# An antibody Fv against a HigA family antidote protein

A phenylalanine on a helix marks this site, in the company of aliphatic side chains, several glutamates and an arginine-bearing N-terminal loop. The target is a bacterial addiction module antidote protein of the HigA family, and the binder is an antibody Fv.

Target sequence: MVKNGMRPVHPGEILLEEFMKASAPPINANTLAKALEVPANRITAIIKGQRGITGDTAVRLAAFFNTTAEFWMNLQNAYDLCLAQRALPEKIRKHIEEKRGLLVSA

Starting design: VH: EVQLVQSGAEVKKPGSSVKVSCKASGYTSDLRYLSWVRQAPGQGLEWMGEIDLENGDTYYAQKFQGRVTITADESTSTAYMELSSLRSEDTAVYYCARQKSLISAFYYWGQGTLVTVSS VL: NFMLTQPHSVSESPGKTVTISCTRSSGDIRDYRVQWYQQRPGSAPTTVIYRNTNRPSGVPDRFSGSIDSSSNSASLTISGLKTEDEADYYCQSYDLPFPPVVFGGGTKLTVL

A model of the two together, with the target as the first chain:
């Protein structure tokens, strides 16, 4: 059976690959951190996938890259949901759905 | 110079499968993703799916889920698209195309492979 | 789950300017970069604009791209039209969760 599904794409990957590296000239983490007025380790942790994007970071990225803040929060939401869905065992998902049939719709 | 060379045209009967190849040459180390895009006669471009050449993950458009399989052989620099349970509506030119990232442009395109499905 | 809508065809005389629109049905056009491809008959597509406004090397500067947040659309503008510009033009973008790729329906440009 061919599996189809979104791999968990951390927002740091999009930031690094599509915004920082794609700029002319490319923007490194220290330069971006200075421009956003945040500590450099915030940016390095995000692009390494070790830290998520918060509302504060989203607003700063939106202002700098001329996106919506919602775009960055939506990237984080998509990552968190994908990760959680892939981690949930099918057996447990089915047990939860069974309880809905017994408790909610019955 | 990056070149993508695809296998030759094929004529197939309904219900059969087709496997199209796409061989890369040149410097491709920054072209992480490969997509398959088809175009029926007189119609627009239709994305079928892609493969992440670094880790082998595949992603298929809903329309083709269950019928398409995209694979790659790193040792020969060749990717493949297999489409099963062919119908007359699958008659199209099939292109491979390479991207640098998930959301970048398709920077390089193969020459296209005509697949004709008829009885 | 979005669409990119293009006019079916446009035409204009040599030397004039044409604009091909690409309207996104949902999601903010600012967030989802738009690419443009040219396809001549019998040939594979080639990129003429990427990341909304950028031209690849070798694409004449008479090709330009733009986006408009108020109409949620992208535009490809070709000035100084030449007969070799006669081709099909496709916009392309993506949506969350990545990587769904969507092409517009295509626009046939005729230069008369």
């Amino acid at each position: 059976m061919v599996k189809n599904g979104m791999r968990p794409v951390h927002p740091g990957e999009i930031l690094l690959e599509e915004f920082m590296k794609a700029s002319a000239p490319p923007i490194n983490a220290n330069t971006l951190a200075k421009a956003l007025e945040v500590p450099a380790n915030r940016i390095t942790a995000i692009i390494k996938g070790q830290r998520g994007i918060t509302g504060d970071t989203a607003v700063r990225l939106a202002a700098f890259f001329n996106t919506t803040a919602e775009f960055w929060m939506n990237l984080q939401n998509a990552y968190d949901l994908c990760l959680a869905q892939r981690a949930l065992p099918e057996k447990i998902r089915k047990h939860i759905e069974e309880k809905r049939g017994l408790l909610v719709s019955a | 110079e990056v070149q993508l060379v695809q296998s030759g045209a094929e004529v197939k009967k309904p219900g059969s499968s087709v496997k199209v190849s796409c061989k890369a040459s040149g410097y491709t180390s920054d072209l992480r993703y490969l997509s398959w895009v088809r175009q029926a006669p007189g119609q627009g471009l239709e994305w079928m799916g892609e493969i992440d050449l670094e880790n082998g993950d595949t992603y298929y458009a809903q329309k083709f889920q269950g019928r398409v399989t995209i694979t790659a052989d790193e040792s020969t620099s060749t990717a493949y698209m297999e489409l099963s349970s062919l119908r007359s509506e699958d008659t199209a030119v099939y292109y491979c195309a390479r991207q640098k990232s998930l959301i970048s442009a398709f920077y390089y395109w193969g020459q296209g492979t005509l697949v004709t499905v008829s009885s | 789950n979005f669409m990119l809508t293009q006019p079916h065809s446009v035409s204009e005389s040599p030397g004039k300017t044409v604009t091909i629109s690409c309207t996104r049905s949902s999601g903010d056009i600012r967030d989802y970069r738009v690419q443009w491809y040219q396809q001549r008959p019998g040939s594979a597509p080639t990129t003429v604009i990427y990341r909304n406004t950028n031209r690849p090397s070798g694409v004449p500067d008479r090709f330009s791209g733009s986006i408009d947040s108020s109409s949620n659309s992208a535009s490809l503008t070709i000035s100084g039209l030449k007969t070799e510009d006669e081709a099909d033009y496709y916009c392309q973008s993506y949506d969350l969760p990545f990587p769904p790729v969507v092409f517009g329906g295509g626009t046939k440009l005729t230069v008369l």

All structures and binding outcomes here are predictions from a modelled interface, not measurements. Binder residues carry the prefix HC (heavy chain) or LC (light chain), and unprefixed residues belong to the target. Numbering is sequential along each chain. Each mutant is made from, and compared with, the working design, meaning the best so far.

## The light-chain loops around Phe71

Mutant 1 combines HC Asp52Asn, LC Asp28Leu, LC Tyr32Asn and LC Pro97Leu. The original residues respectively form a salt bridge with Arg7, rest on Thr68, pack against Phe71 and graze Met6. Computationally, this mutant binds less well than the working design. LC Leu97 reaches Asn74, but neither asparagine holds a contact, and losing the salt bridge and aromatic packing may outweigh that gain.

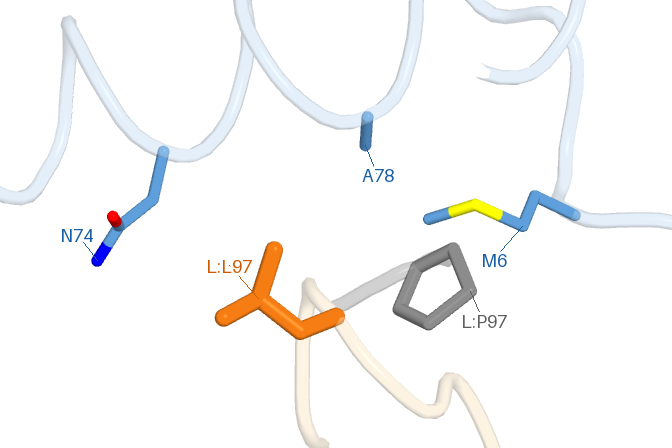
LC Pro97Leu, with the old side chain gray, the new one orange, and target Met6, Asn74 and Ala78 blue. In every panel, a dashed line is a polar contact in that particular model; the description keeps to bonds found in a majority of the models.

Mutant 2 carries HC Ile103Arg, LC Asp28His, LC Asp31Met and LC Arg33Asn. Beforehand, HC Ile103 lies against Ile14 and Glu18, both aspartates touch Thr68, and LC Arg33 pairs with Glu18. For this binder, the set is predicted to be roughly neutral. The pose shifts, with LC Met31 meeting Asn74, LC Asn33 meeting Phe71 and HC Arg32 pairing with Glu13. These contacts may offset those lost.

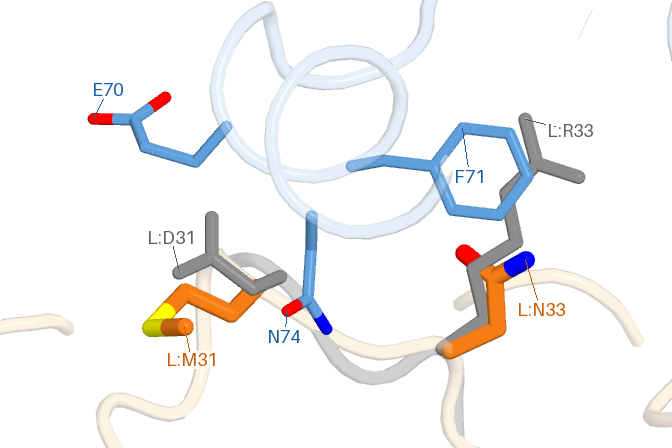
LC Asp31Met and LC Arg33Asn near Glu70, Phe71 and Asn74, with the old binder laid onto the new pose.

Mutant 3 brings HC Asp52Tyr, HC Tyr59Glu, LC Asp31Leu and LC Leu96Gln. Both original HC residues engage Arg7, LC Asp31 hydrogen-bonds to Thr68, and LC Leu96 covers Asn74 and Leu75. Predicted binding after these mutations is far weaker. HC Tyr52 and LC Leu31 offer only packing in place of polar bonds, HC Glu59 scarcely reaches the target, and LC Gln96 turns to Phe71. The cost may be spread over several sites.

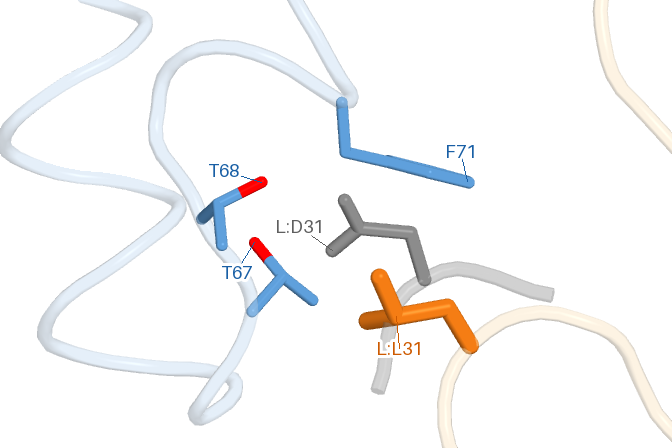
LC Asp31Leu beside Thr67, Thr68 and Phe71.

Mutant 4 introduces HC Ser101Thr, LC Asp28Tyr, LC Tyr32Arg and LC Arg51Glu, at positions touching Glu18, Thr68, Phe71 and Ala22 respectively. If these mutations were made, binding would be expected to suffer. HC Thr101 keeps the hydrogen bond to Glu18, whereas the LC replacements lose or loosen their contacts. LC Phe98 also leaves Ile14 and Leu75, suggesting that light-chain packing is the problem.

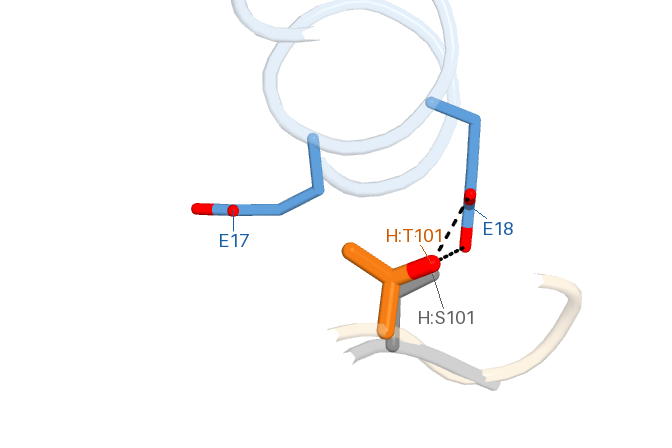
HC Ser101Thr beside Glu17 and Glu18.

## The heavy-chain loops between Glu18 and Arg7

Mutant 5 is HC Ile103Met alone, in CDR-H3, where the isoleucine contacts Ile14 and Glu18. Against the target, it is predicted to outperform the working design, and it is carried forward. The methionine packs against Glu18 and Phe71, while the backbones of HC Leu102 and HC Met103 gain hydrogen bonds to Glu18. A flexible, unbranched side chain plausibly reaches the ring while letting the loop settle against the glutamate.

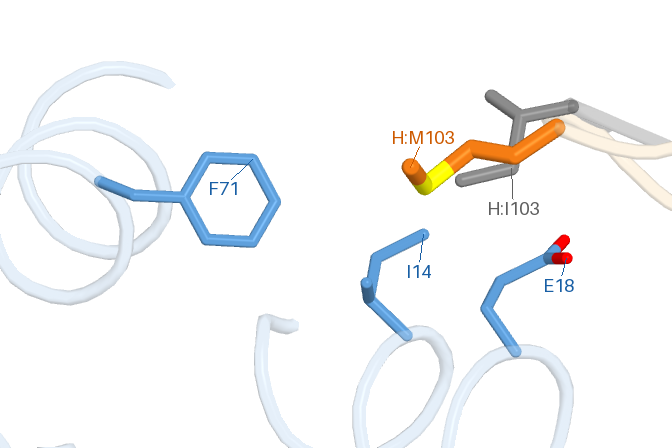
HC Ile103Met among Ile14, Glu18 and Phe71.

Mutant 6, HC Tyr107Glu, alters a CDR-H3 residue with no lasting target contact. The computed outcome is essentially flat. The glutamate likewise stays clear of the target, which may explain the tolerance, although HC Met103 loses its Phe71 contact.

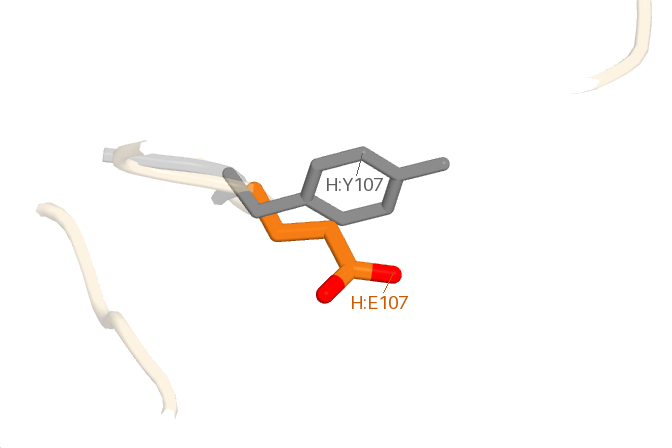
HC Tyr107Glu, with no target residue close enough to draw.

Mutant 7, HC Asn55Tyr, replaces a CDR-H2 residue that grazes Arg7. Computationally, it binds comparably to the working design and is not kept. The ring packs against Arg7, as aromatic groups often do with arginine, but apparently adds little.

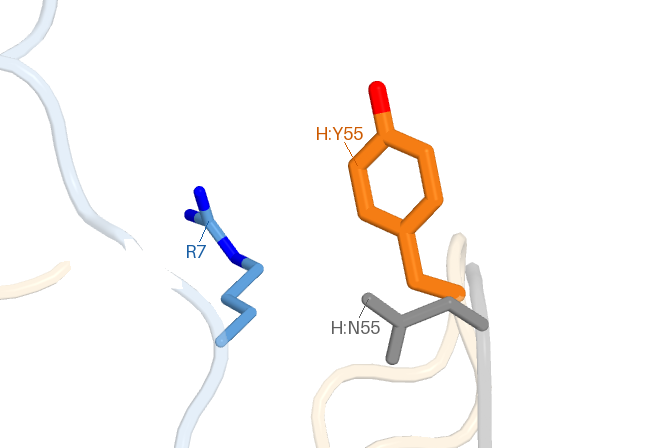
HC Asn55Tyr beside Arg7.

Mutant 8 combines HC Arg32Lys, HC Tyr33Gln, HC Tyr59Phe and LC Arg30Lys. HC Arg32 sits near the like-charged Arg7, HC Tyr33 hydrogen-bonds to Arg7, HC Tyr59 lies along Lys3, Asn4 and Met6, and LC Arg30 touches Asn66 and Thr67. The set is predicted to hinder binding. HC Phe59 and LC Lys30 still pack against the target, but HC Lys32 and HC Gln33 are disengaged. The lost hydrogen bond to Arg7 may contribute.

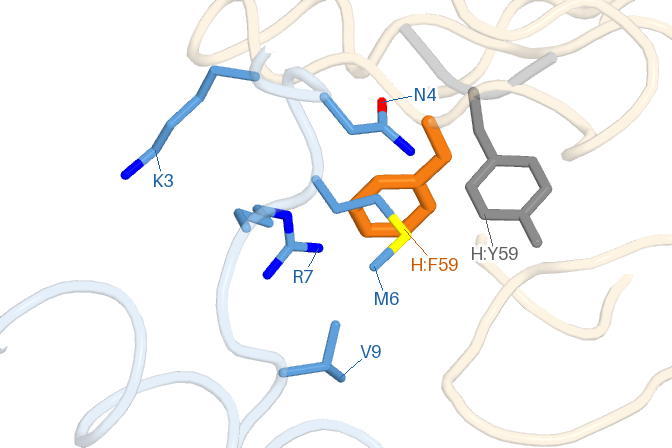
HC Tyr59Phe near Lys3, Asn4, Met6, Arg7 and Val9.

Mutant 9 joins HC Asn55Tyr with HC Gln99Lys, LC Arg33Lys and LC Tyr94Gly. HC Asn55 grazes Arg7, LC Arg33 touches Phe19 and the Glu18 backbone, and the other two have no stable contact. Modelled binding after these mutations is stronger, and all four are kept. HC Tyr55 packs against Arg7, HC Asp57 takes over the Arg7 salt bridge from HC Asp52, and HC Arg32 pairs with Glu13, while LC Lys33 only brushes Phe19. Better charge pairing is a possible reason, but no single mutation can be credited.

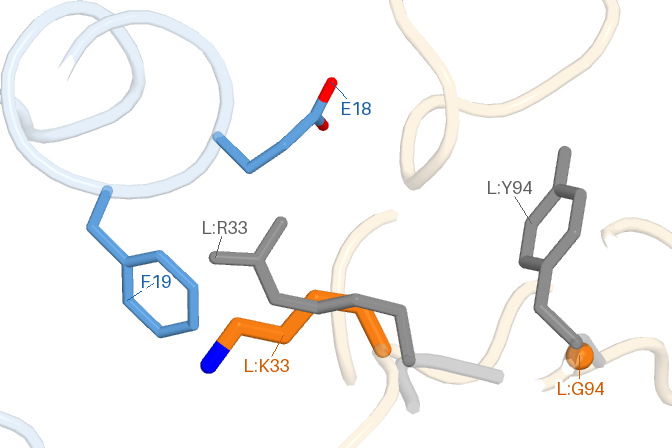
LC Arg33Lys and LC Tyr94Gly, shown with Glu18 and Phe19.

## CDR-H3 and CDR-L3 against the helices

Mutant 10 carries HC Ser29Phe, HC Ala105Pro, HC Tyr107Glu and LC Pro100Val, all at positions without a persistent target contact. It performs better than the working design in the prediction, and all four mutations are carried forward. The new residues also stay off the target, but the pose shifts and LC Pro97 gains Leu75. Direct contacts do not explain the result; adding one proline and removing another may reshape the loops.

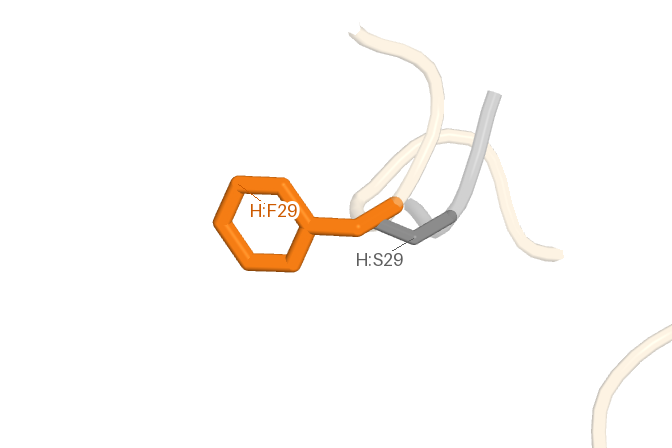
HC Ser29Phe, with no target residue near enough to show.

Mutant 11 is HC Met103Asn, replacing a side chain that lies against Glu18, Phe19 and Phe71. The computed outcome is negative for binding. The backbone hydrogen bond to Glu18 survives in a shifted pose, but the side-chain packing disappears. Asparagine is probably too short and polar to take methionine's place against the rings.

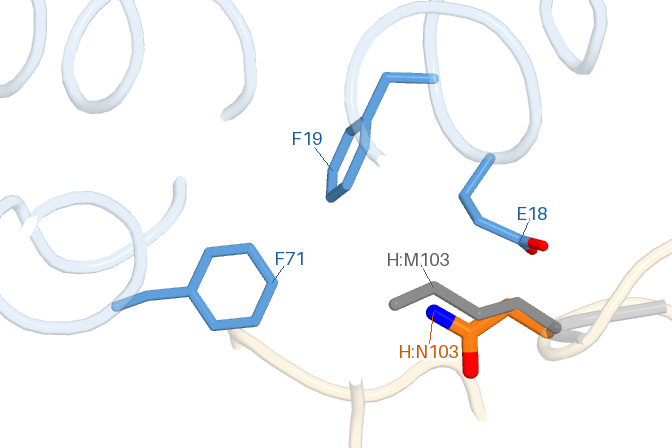
HC Met103Asn beside Glu18, Phe19 and Phe71.

Mutant 12 comprises HC Asp57Ser, HC Ser101Asp, HC Leu102His and LC Leu96Asn. HC Asp57 pairs with Arg7, both CDR-H3 residues hydrogen-bond to Glu18, and LC Leu96 now sits among Val9, Ile14, Phe71 and Leu75. Computationally, the mutant compares very unfavorably with the working design. The pose moves, and although HC His102 bonds to Glu18, the Arg7 salt bridge is gone, HC Asp101 puts a like charge beside Glu18, and LC Asn96 leaves the hydrophobic patch. Any of these could be costly.

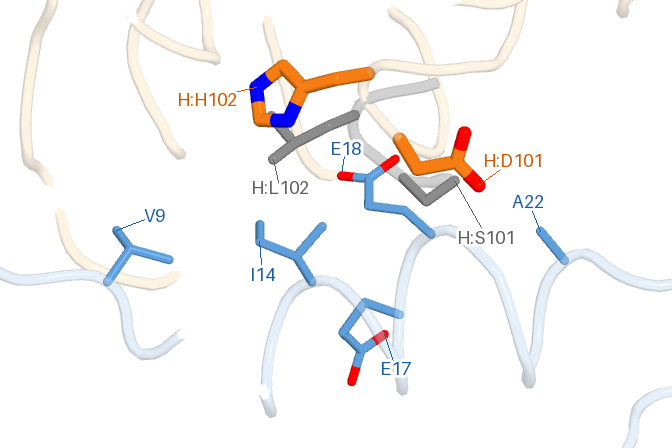
HC Ser101Asp and HC Leu102His near Val9, Ile14, Glu17, Glu18 and Ala22.

Mutant 13 combines HC Ser101Arg, HC Leu102Phe, LC Arg30Trp and LC Leu96Asn. The original HC pair bonds to Glu18, LC Arg30 rests on Asn66, and LC Leu96 fills the hydrophobic patch. For this binder, the set is predicted to hinder binding severely. In a shifted pose, HC Arg101 forms a salt bridge with Glu17 and HC Phe102 reaches Val9 and Ile14, while LC Trp30 hardly meets Asn66. LC Asn96 bonds to the Asn74 backbone but packs only against Leu75. Its recurrence makes it a suspect, though it is never tested alone.

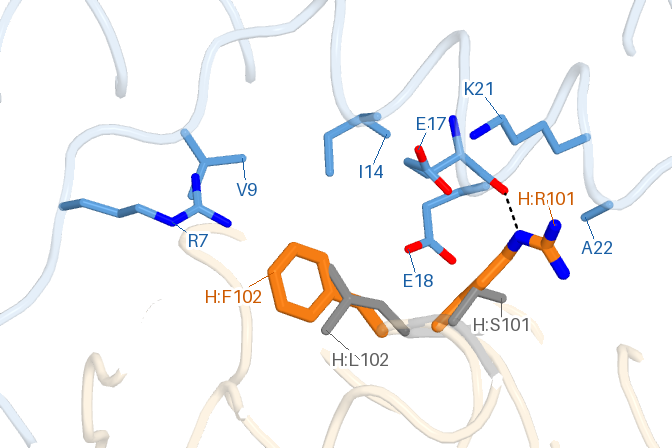
HC Leu102Phe and HC Ser101Arg near Val9, Ile14, Glu17, Glu18 and Lys21.

Mutant 14 introduces HC Asp57Gln, HC Met103Gln, LC Asp31His and LC Leu96Asp. The aspartates originally bond to Arg7 and Thr68 respectively, while the methionine and leucine both touch Phe71. Predicted binding afterwards is much weaker. The pose shifts, and LC His31 preserves the Thr68 hydrogen bonds, but HC Gln57 cannot form a salt bridge, HC Gln103 keeps only its backbone bond, and LC Asp96 merely skims the patch. Polar side chains probably suit this nonpolar surface poorly.

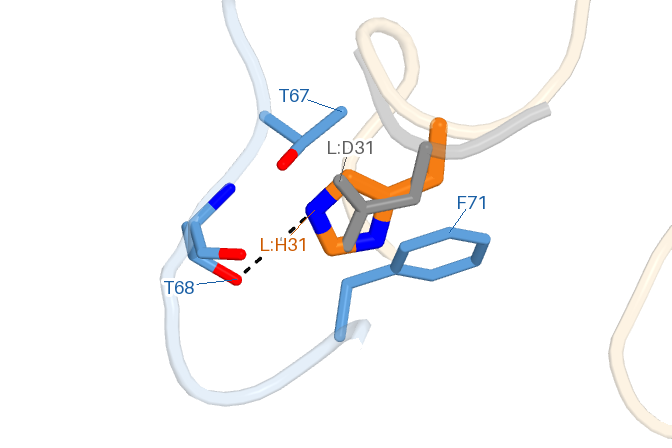
LC Asp31His beside Thr67, Thr68 and Phe71.

Mutant 15 carries HC Tyr59Ser, HC Met103Trp, LC Arg30Asp and LC Pro99Tyr. The old residues respectively touch Met6, the Glu18–Phe19–Phe71 cluster, Asn66 and Val9. If these mutations were made, binding would be expected to fall sharply. HC Trp103 packs against Ile14, Glu18 and Phe71, and LC Tyr99 adds Asn4 and Met6. However, the pose shifts, HC Asp57 loses its salt bridge and LC Leu96 leaves Phe71. The larger rings may be displacing their neighbors.

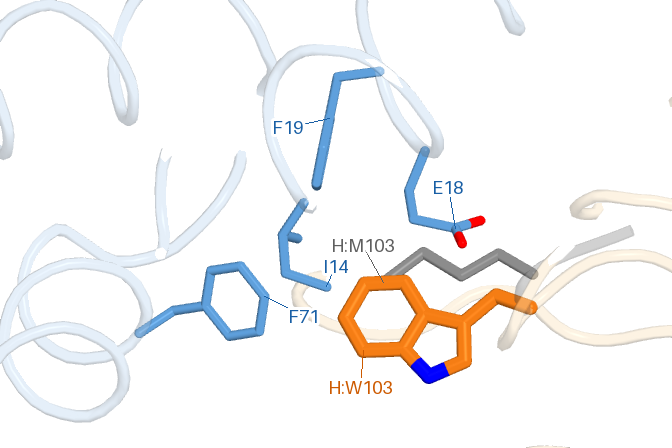
HC Met103Trp among Ile14, Glu18, Phe19 and Phe71.

## The Thr68 loop and the N-terminal segment

Mutant 16 is LC Asp31Thr, in CDR-L1, where the aspartate touches Phe71 and hydrogen-bonds to the backbone and side chain of Thr68. Against the target, it is predicted to perform worse than the working design. Threonine retains only the Phe71 contact, so losing the Thr68 bonds without compensation is the likely cost.

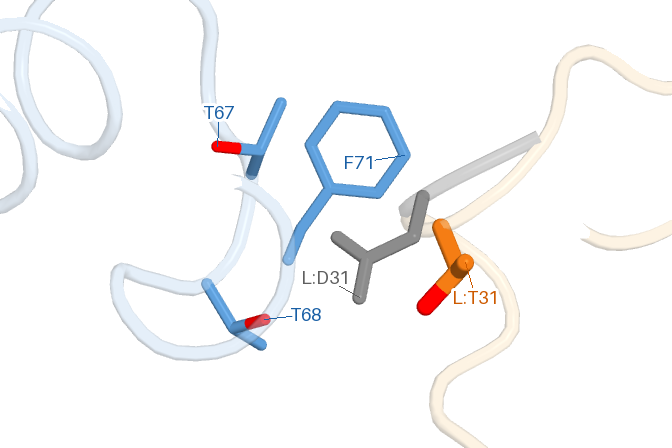
LC Asp31Thr beside Thr67, Thr68 and Phe71.

Mutant 17 combines LC Asp28Ser, LC Lys33Arg, LC Thr53Ser and LC Val100Tyr. Of the original residues, only LC Asp28 holds a contact, with Thr68. The computed outcome is unfavorable for binding. LC Ser28 scarcely reaches Thr68, while LC Arg33 regains Phe19 and LC Arg30 trades packing for hydrogen bonds to Asn66 and Thr67. These mixed changes give no clear explanation.

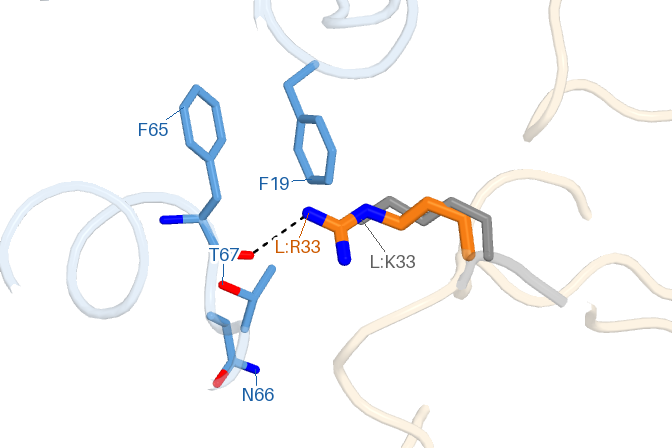
LC Lys33Arg near Phe19, Phe65, Asn66 and Thr67.

Mutant 18, LC Phe98Trp, changes a CDR-L3 ring that contacts Met1 through Lys3 and Met6 through Pro8. Computationally, it binds about as well as the working design and is not adopted. The tryptophan holds no stable contact, which suggests that this extensive-looking N-terminal packing contributes little.

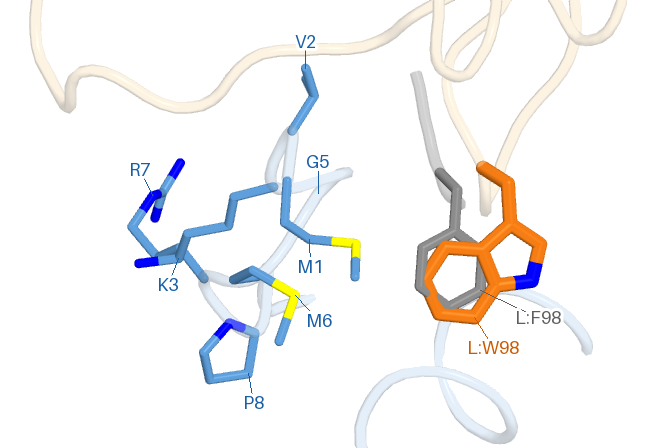
LC Phe98Trp near Met1, Val2, Lys3, Met6, Arg7 and Pro8.

## The whole interface

The best design is mutant 10, with a confidently modelled interface and predicted binding far better than at the start. It carries HC Ser29Phe, HC Asn55Tyr, HC Gln99Lys, HC Ile103Met, HC Ala105Pro, HC Tyr107Glu, LC Arg33Lys, LC Tyr94Gly and LC Pro100Val.

Final design: VH: EVQLVQSGAEVKKPGSSVKVSCKASGYTFDLRYLSWVRQAPGQGLEWMGEIDLEYGDTYYAQKFQGRVTITADESTSTAYMELSSLRSEDTAVYYCARKKSLMSPFEYWGQGTLVTVSS VL: NFMLTQPHSVSESPGKTVTISCTRSSGDIRDYKVQWYQQRPGSAPTTVIYRNTNRPSGVPDRFSGSIDSSSNSASLTISGLKTEDEADYYCQSGDLPFPVVVFGGGTKLTVL

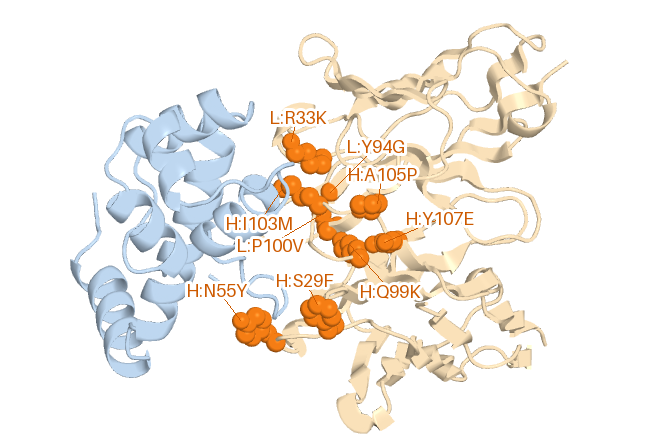
The final complex, with the target pale blue, the binder pale orange and side chains that differ from the start as orange spheres.

The predictions favor a hydrophobic center around Phe71, bordered by polar partners. Single mutations give the firmest evidence: flexible, nonpolar methionine is preferred to isoleucine or asparagine at HC 103, and aspartate, bonded to Thr68, is preferred to threonine at LC 31. Combined mutations suggest keeping leucine at LC 96 against Val9, Ile14, Phe71 and Leu75. The favored design also offers Arg7 a carboxylate from HC Asp57, Glu13 a positive charge from HC Arg32, and Glu18 hydrogen bonds from HC Ser101 and the CDR-H3 backbone.

The predictions disfavor sets that make LC 96 polar, put an acid beside Glu18, remove the Arg7 salt bridge without replacing it, or add bulky rings at HC 103 and LC 99 together. Extra contacts alone do not ensure a predicted gain, whereas loop positions that never touch the target can bring one.